User: How can an antibody grip a surface that mixes exposed hydrophobic side chains with charged loops? The target is a viral protein, from a phage.

Target sequence: MQVIKIEYEVTDHKLGGNYHFTEIAANVDAAVAYLEKNFTGLVDVTTDTVDYSDNPPVRVYHHTKERVDEDGDWDYPRETKIELYFEEVIE

Starting antibody Fv: VH: EVKLLESGPGLVQPSQTLSLTCTVSGFPSPLYYDSWVRQPPGKGLEWIAAIYFNGKTEYNSALKSRLSINRDTSKSQVFLKMNSLQTEDTAIYFCTRTNLESDVSYWGPGTMVTVSS VL: DIQMTQSPPSLSASLGDKVTITCQASQDIYKDLAWYQQKPGKAPRQLIRYASDSDLGTPSRFSGSGSGRDFSFSISNVASEDIASYYCLQDLHGYTFGAGTKLEIK

Folding the sequences together gives this model.
Amino acid sequence: MQVIKIEYEVTDHKLGGNYHFTEIAANVDAAVAYLEKNFTGLVDVTTDTVDYSDNPPVRVYHHTKERVDEDGDWDYPRETKIELYFEEVIE
Amino acid sequence: EVKLLESGPGLVQPSQTLSLTCTVSGFPSPLYYDSWVRQPPGKGLEWIAAIYFNGKTEYNSALKSRLSINRDTSKSQVFLKMNSLQTEDTAIYFCTRTNLESDVSYWGPGTMVTVSS
Amino acid sequence: DIQMTQSPPSLSASLGDKVTITCQASQDIYKDLAWYQQKPGKAPRQLIRYASDSDLGTPSRFSGSGSGRDFSFSISNVASEDIASYYCLQDLHGYTFGAGTKLEIK
């Protein structure tokens, strides 16, 4: 059975680090719907990404949550990179 | 359709330890934090503690010595422990989940805790 | 801890009035502030997040503004269903509610 592995890489100064974690979706359409519900302004960068691995991602997204101070300057951005992979599951 | 439900003992005696459980269901965000908030009868809201998706915790400094927040992510549960209860700890206790990307917060209906002899 | 000074503690308004509630933070909290409504006997409901962004289903007569240390929440065209207590919450870190503002009609 083939599913979609969603891999996240989050950089967040408020949380003090860079974090990796994963989720599973039934298929690409389900993964995309889930991401669009949870992230406003996702940028699809799949065609801009070069990947030489044996299992390149099906989709690559970037998201930035911007925080600004009183003068409109950037202060606490959270950057999220999201990669979708086909994954085989033994039934 | 995120749903939160608190459960707790209802009536407890002074000096005992409060244990509360929040169960979260629905389609959760990958980036979130959960909080406990209390409200004494007729009074305002008081934030108590939070736990983030990465396990980081924060506590109300006035209560910190008596508090512990923990979670079981596999069961989507958040726990609050408060030691050395006094009658002033009588309140409705709410759990919340906040989506870190949208800042949308979801609240449970609250559970009443009465600390009385 | 970040202190939040909310005023006024209570308001009495006529139907159709515009009212304004303020919160002042003891330090710069950028735009990390939310506004909550709590009707008697109910759980709090988030109306405004990130200082000025309305939640889904928030009536357009509710608005928030501000950044840094000084924040305002306004209700235009006050209606009877707006009888509630209103709270600000700083959510930068260590989360702090303002003391609340009770709105009454007439």

Model: It has to cover nonpolar patches while giving buried polar groups partners to replace the water they lose. All structures and binding changes here are computed, not measured. Numbering is sequential along each chain; HC and LC mark the antibody's heavy and light chains, and unmarked residues are the target's.

User: What happens with tyrosine in place of LC Asp32 and asparagine in place of LC Leu92?

Model: Predicted affinity rises, and both mutations carry forward. LC Tyr32 trades a salt bridge with Arg67 for packing against Lys65 and Glu66 and a hydrogen bond to the Glu66 backbone. LC Asn92 keeps the backbone bond to Lys14 and adds a bond to the Val68 backbone. Satisfying this loop's main chain may outweigh an exposed ion pair, though the credit cannot be divided.

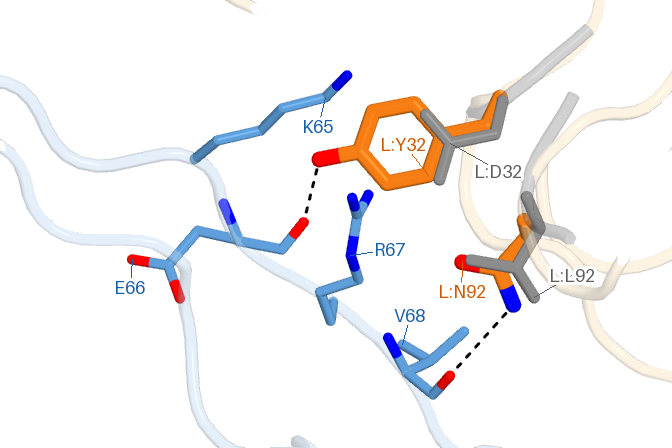
LC Tyr32 and LC Asn92 beside target residues Lys65 to Val68, with old side chains gray, new ones orange and the target's blue. Each close-up shows one of several predicted models, with close polar atoms joined by dashes; the discussion ignores those that don't recur across predictions.

User: And threonine in place of LC Asp53?

Model: It scores above the best design so far and is kept. Neither side chain touches the target steadily, so the effect seems indirect. Elsewhere, HC Ser102 gains packing and a backbone bond with Asn38, and the HC Glu101 backbone bonds to Lys65.

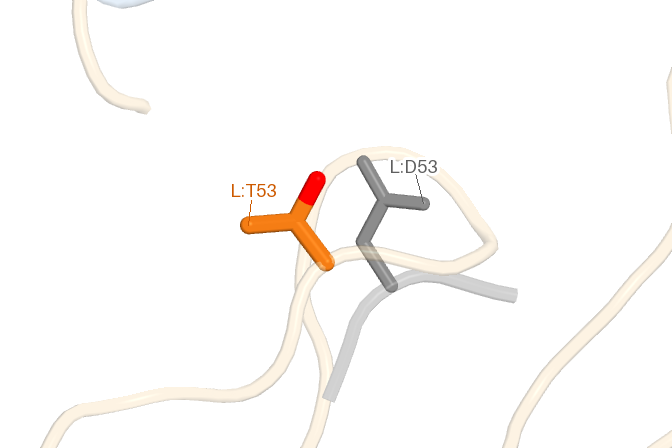
Threonine in place of LC Asp53, with no target residue close enough to draw.

User: What about alanine in place of LC Ile29, arginine in place of LC Tyr30 and leucine in place of LC Tyr32?

Model: The modelled interface deteriorates sharply. The tyrosines covered Lys65 through Val68 and Trp74. LC Arg30 instead pairs with Asp75, LC Leu32 lies against Lys14 and Tyr76, and LC Ala29 has no steady contact. The new salt bridge apparently cannot replace the aromatic packing and the bond to Glu66.

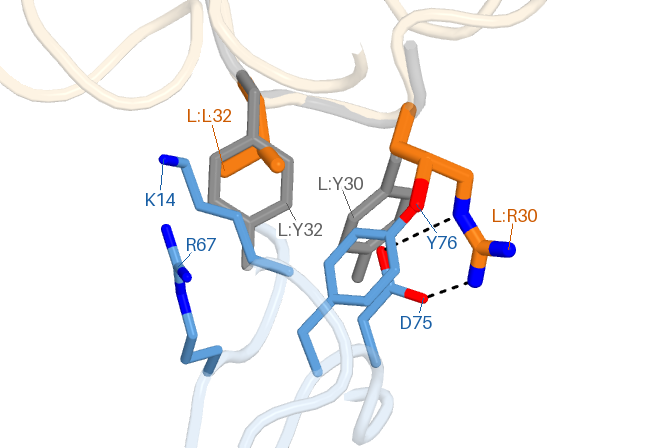
LC Arg30 and LC Leu32 with target Lys14, Arg67, Asp75 and Tyr76.

User: How about glycine in place of HC Ser102, with aspartate back in place of LC Thr53?

Model: Predicted affinity falls. HC Gly102 preserves the backbone bond to Asn38 but loses the packing there. LC Asp53 now hydrogen-bonds to Thr40, yet threonine was favored in the direct comparison, so the reversal may share the cost.

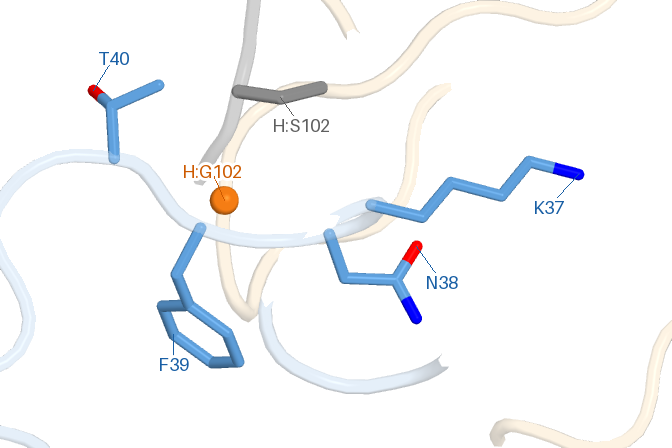
Glycine in place of HC Ser102, near target residues Lys37 to Thr40.

User: What does lysine in place of LC Tyr50 do?

Model: This scores below the best design so far. The ring rested against Lys65, whereas the lysine only grazes Lys65 and Thr40, and HC Glu101 loses its bond to Lys65. A flexible cation is probably a poor neighbor for another lysine.

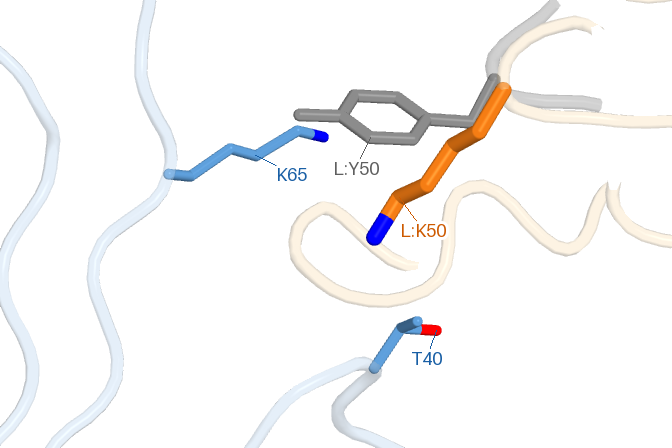
Lysine in place of LC Tyr50, with target Thr40 and Lys65.

User: Suppose we put aspartate in place of HC Asn54 and tyrosine in place of LC Gln27?

Model: Predicted affinity falls steeply, and no reliable binding arrangement emerges. HC Asn54 had bonded to Tyr19 and the Leu15 backbone, and LC Gln27 to the Glu70 backbone. Aspartate cannot donate a hydrogen bond as an amide can, which might matter, but either mutation could be responsible.

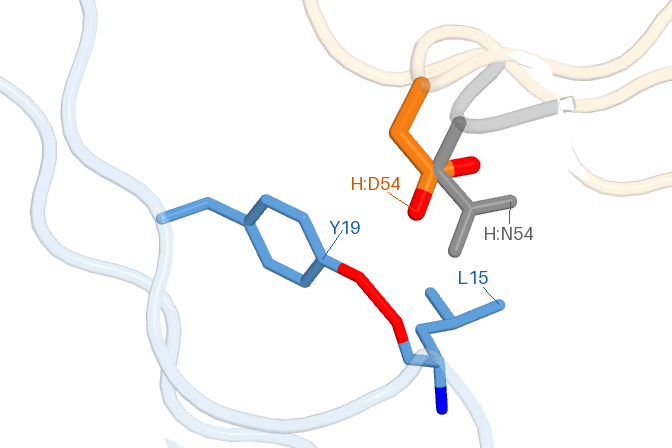
Aspartate in place of HC Asn54, with target Leu15 and Tyr19.

User: And threonine in place of HC Leu31, with valine in place of LC Tyr32?

Model: The design scores far below the best so far, with its placement on the target uncertain. HC Leu31 sat against Val10 and Phe21, while LC Tyr32 lined Lys65 to Arg67. These shorter, branched replacements plausibly reach neither patch.

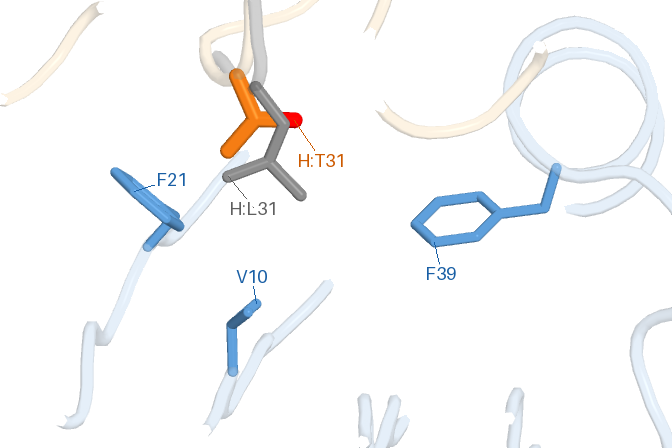
Threonine in place of HC Leu31, overlaid on the earlier pose with target Val10, Phe21 and Phe39.

User: What comes of tyrosine in place of HC Lys56 and lysine in place of HC Leu100?

Model: Predicted affinity drops a long way, leaving no trustworthy model of the complex. HC Lys56 had contacted Leu15 and the Lys14 backbone. The HC Leu100 backbone bonded to Lys65 and Arg78, so a positive charge there may be repelled, although the tyrosine could also contribute.

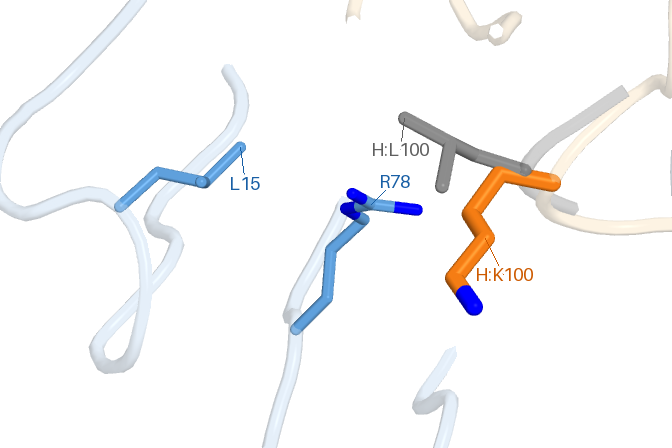
Lysine in place of HC Leu100, with target Leu15 and Arg78.

User: What about glutamine in place of HC Leu31 and alanine in place of HC Asn54?

Model: The modelled interface deteriorates badly. HC Gln31 finds hydrogen bonds to Tyr19 and Arg78 but leaves Val10, and HC Ala54 gives up the bonds to Tyr19 and the Leu15 backbone. The pair seems to misplace polarity, adding it over a hydrophobic patch and removing it where it had partners.

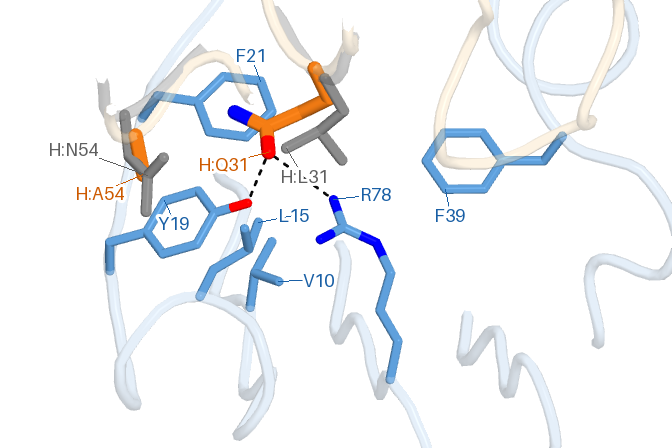
HC Gln31 and HC Ala54 among target Val10, Leu15, Tyr19, Phe21, Phe39 and Arg78.

User: How about proline in place of HC Ser29, threonine in place of HC Ser102 and serine in place of LC Asp91?

Model: The modelled interface improves, and all three are retained. HC Pro29 settles against Asn38, which serine only brushed, and may stiffen its loop. HC Thr102 loses the backbone bond to Asn38 but extends its packing to Phe39. LC position 91 has no steady contact either way. Closer packing around the end of the target's helix is a plausible explanation.

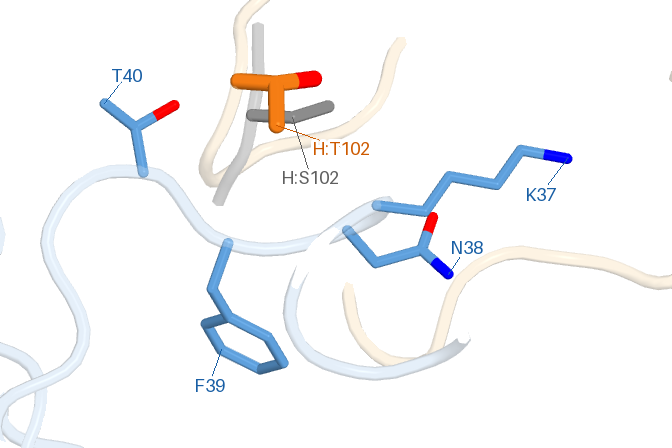
Threonine in place of HC Ser102, beside target residues Lys37 to Thr40.

User: And phenylalanine in place of HC Tyr52?

Model: Predicted affinity is essentially unchanged, so tyrosine stays. Both rings lie against Leu15, suggesting that the hydroxyl adds little.

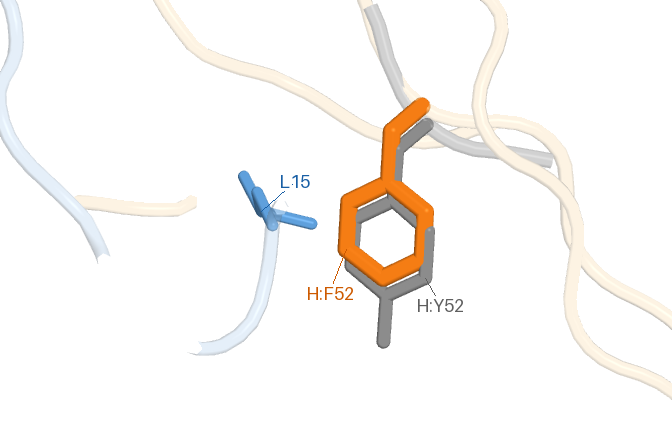
Phenylalanine in place of HC Tyr52, with target Leu15.

User: What happens with valine in place of HC Phe53 and glutamate in place of HC Asp103?

Model: The pair scores below the best design so far. HC Val53 contacts Tyr19, where the larger ring touched Leu15. HC Glu103 keeps the salt bridge with Lys65, but nearby HC Glu101 stops packing against His63. Either the smaller hydrophobe or the longer acid could disturb the fit.

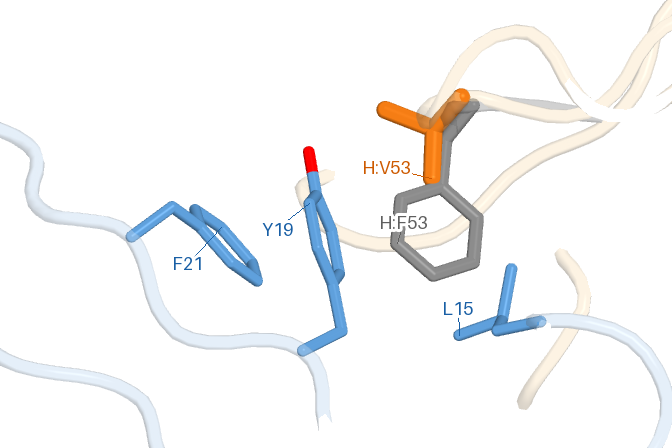
Valine in place of HC Phe53, with target Leu15, Tyr19 and Phe21.

User: What about glutamate in place of HC Pro29 and aspartate in place of LC Ile29?

Model: Predicted affinity falls heavily. HC Glu29 loses proline's snug contact with Asn38, while LC Asp29, like isoleucine, scarcely reaches Val68. Contacts alone hardly explain so large a drop; the charges may unsettle the loops or be repelled by this acidic target.

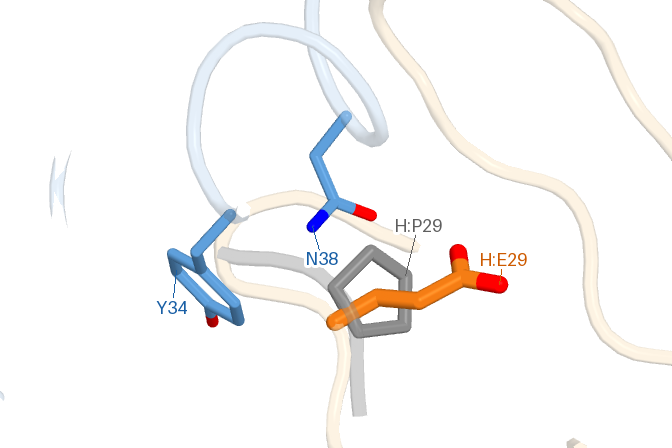
Glutamate in place of HC Pro29, with target Tyr34 and Asn38.

User: And serine in place of LC Tyr30?

Model: The modelled interface deteriorates. Tyrosine spanned Glu66, Val68 and Trp74, whereas serine just skims Val68. This lone mutation suggests that the broad ring is valuable in its own right.

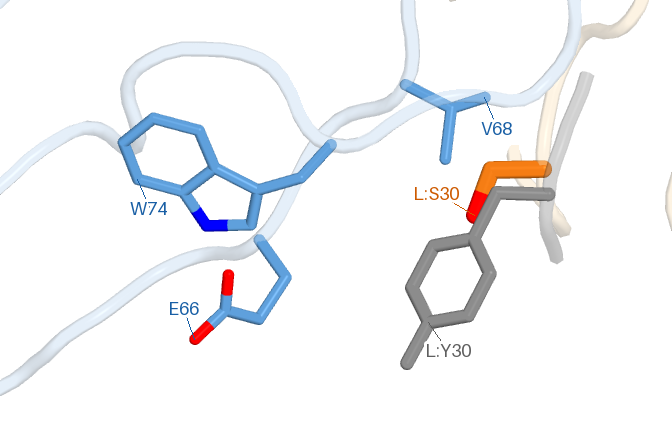
Serine in place of LC Tyr30, with target Glu66, Val68 and Trp74.

User: What do leucine in place of HC Phe27 and glutamine in place of HC Lys56 do?

Model: Predicted affinity rises, and both carry forward. HC Leu27 stays on Tyr34 while releasing Glu23. HC Gln56 keeps the Leu15 contact and bonds to the Lys14 backbone. Lysine made that bond in an earlier model too, so any benefit here might come from removing a positive charge near Lys14.

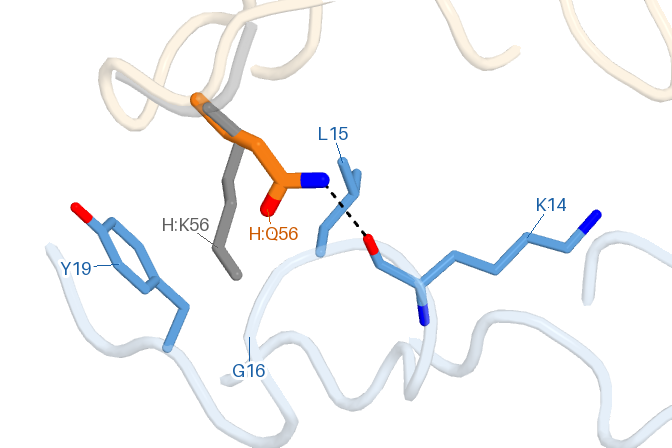
Glutamine in place of HC Lys56, with target Lys14, Leu15, Gly16 and Tyr19.

User: How about glutamate in place of HC Pro28 and aspartate in place of HC Tyr52?

Model: This scores far below the best design so far. HC Glu28 retains the backbone bond to Tyr34, but neighboring HC Pro29 leaves Asn38. HC Asp52 largely uncovers Leu15, and HC Asn54 and HC Gln56 lose their bonds to the target backbone. Since phenylalanine was tolerated at HC 52, the ring probably matters.

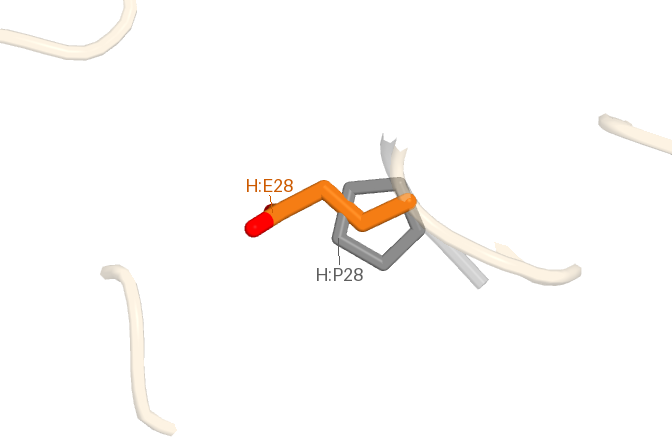
Glutamate in place of HC Pro28, with no target residue near enough to show.

User: And phenylalanine in place of HC Leu100, with glutamine in place of LC His93?

Model: Predicted affinity falls. HC Phe100 keeps the Arg78 contacts and adds Leu15 and Lys65, while LC Gln93 engages Glu70 much as histidine did. However, HC Asn54 loses its bond to the Leu15 backbone, and HC Gln56 switches from Lys14 to Leu15. The bulkier ring may crowd that loop.

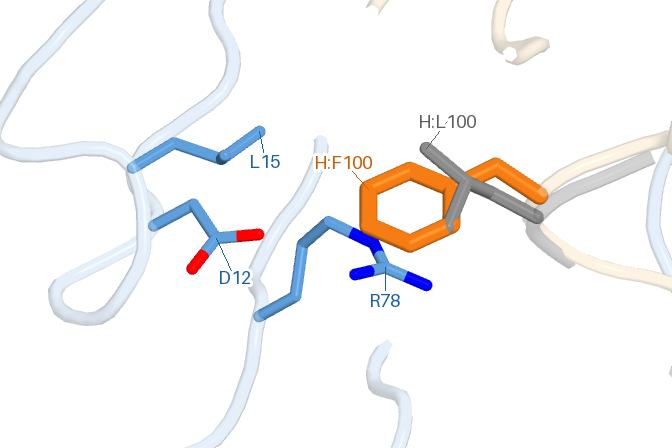
Phenylalanine in place of HC Leu100, with target Asp12, Leu15 and Arg78.

User: What about leucine in place of HC Pro30 and proline in place of LC His93?

Model: The modelled interface deteriorates greatly. HC Pro30 nestled among Tyr8, Phe21, Tyr34, Asn38 and Phe39. Leucine keeps Tyr8 and Phe21 but shifts toward Glu23, and HC residues 27 to 29 lose their hold on the helix. LC Pro93 also forfeits the hydrogen bond to Glu70, so both chains may contribute.

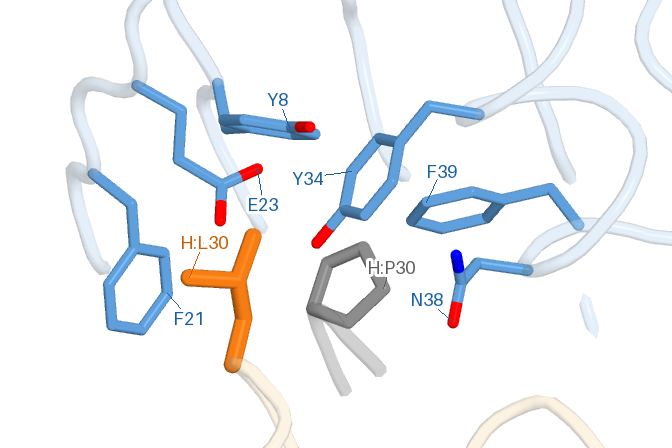
Leucine in place of HC Pro30, with target Tyr8, Phe21, Glu23, Tyr34, Asn38 and Phe39.

User: Which design is best overall, and what does this target want?

Model: The best combines HC Leu27, Pro29, Gln56 and Thr102 with LC Tyr32, Thr53, Ser91 and Asn92. It scores far above the start, with a confidently predicted interface.

Its sequence: VH: EVKLLESGPGLVQPSQTLSLTCTVSGLPPPLYYDSWVRQPPGKGLEWIAAIYFNGQTEYNSALKSRLSINRDTSKSQVFLKMNSLQTEDTAIYFCTRTNLETDVSYWGPGTMVTVSS VL: DIQMTQSPPSLSASLGDKVTITCQASQDIYKYLAWYQQKPGKAPRQLIRYASTSDLGTPSRFSGSGSGRDFSFSISNVASEDIASYYCLQSNHGYTFGAGTKLEIK

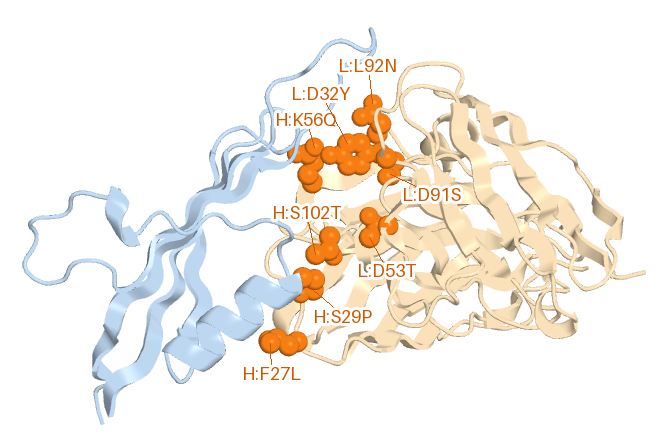
The final complex, with the target pale blue, the antibody pale orange and side chains that differ from the start as orange spheres.

The predictions favor compact nonpolar side chains at HC 27 to 31, with prolines against the Tyr34 to Asn38 helix and leucine over Val10 and Phe21. Around Leu15 and Tyr19, they favor rings at HC 52 and 53 and neutral amides at HC 54 and 56 that bond to the target backbone. HC Leu100 and Thr102 supply packing, while HC Glu101 and Asp103 pair with Arg78 and Lys65. On the light chain, tyrosines at 30 and 32 cover the stretch from Lys65 to Val68, with LC Asn92 and His93 bonding to Val68 and Glu70. LC 50 does better with tyrosine than lysine, and LC 53 with threonine than aspartate.

Many of these preferences come from combined mutations and remain inferences. On that footing, avoid shrinking the aromatic contacts, replacing the prolines at HC 28 to 30, putting polar groups over the hydrophobic patches, or bringing positive charge near Lys65 and Arg78.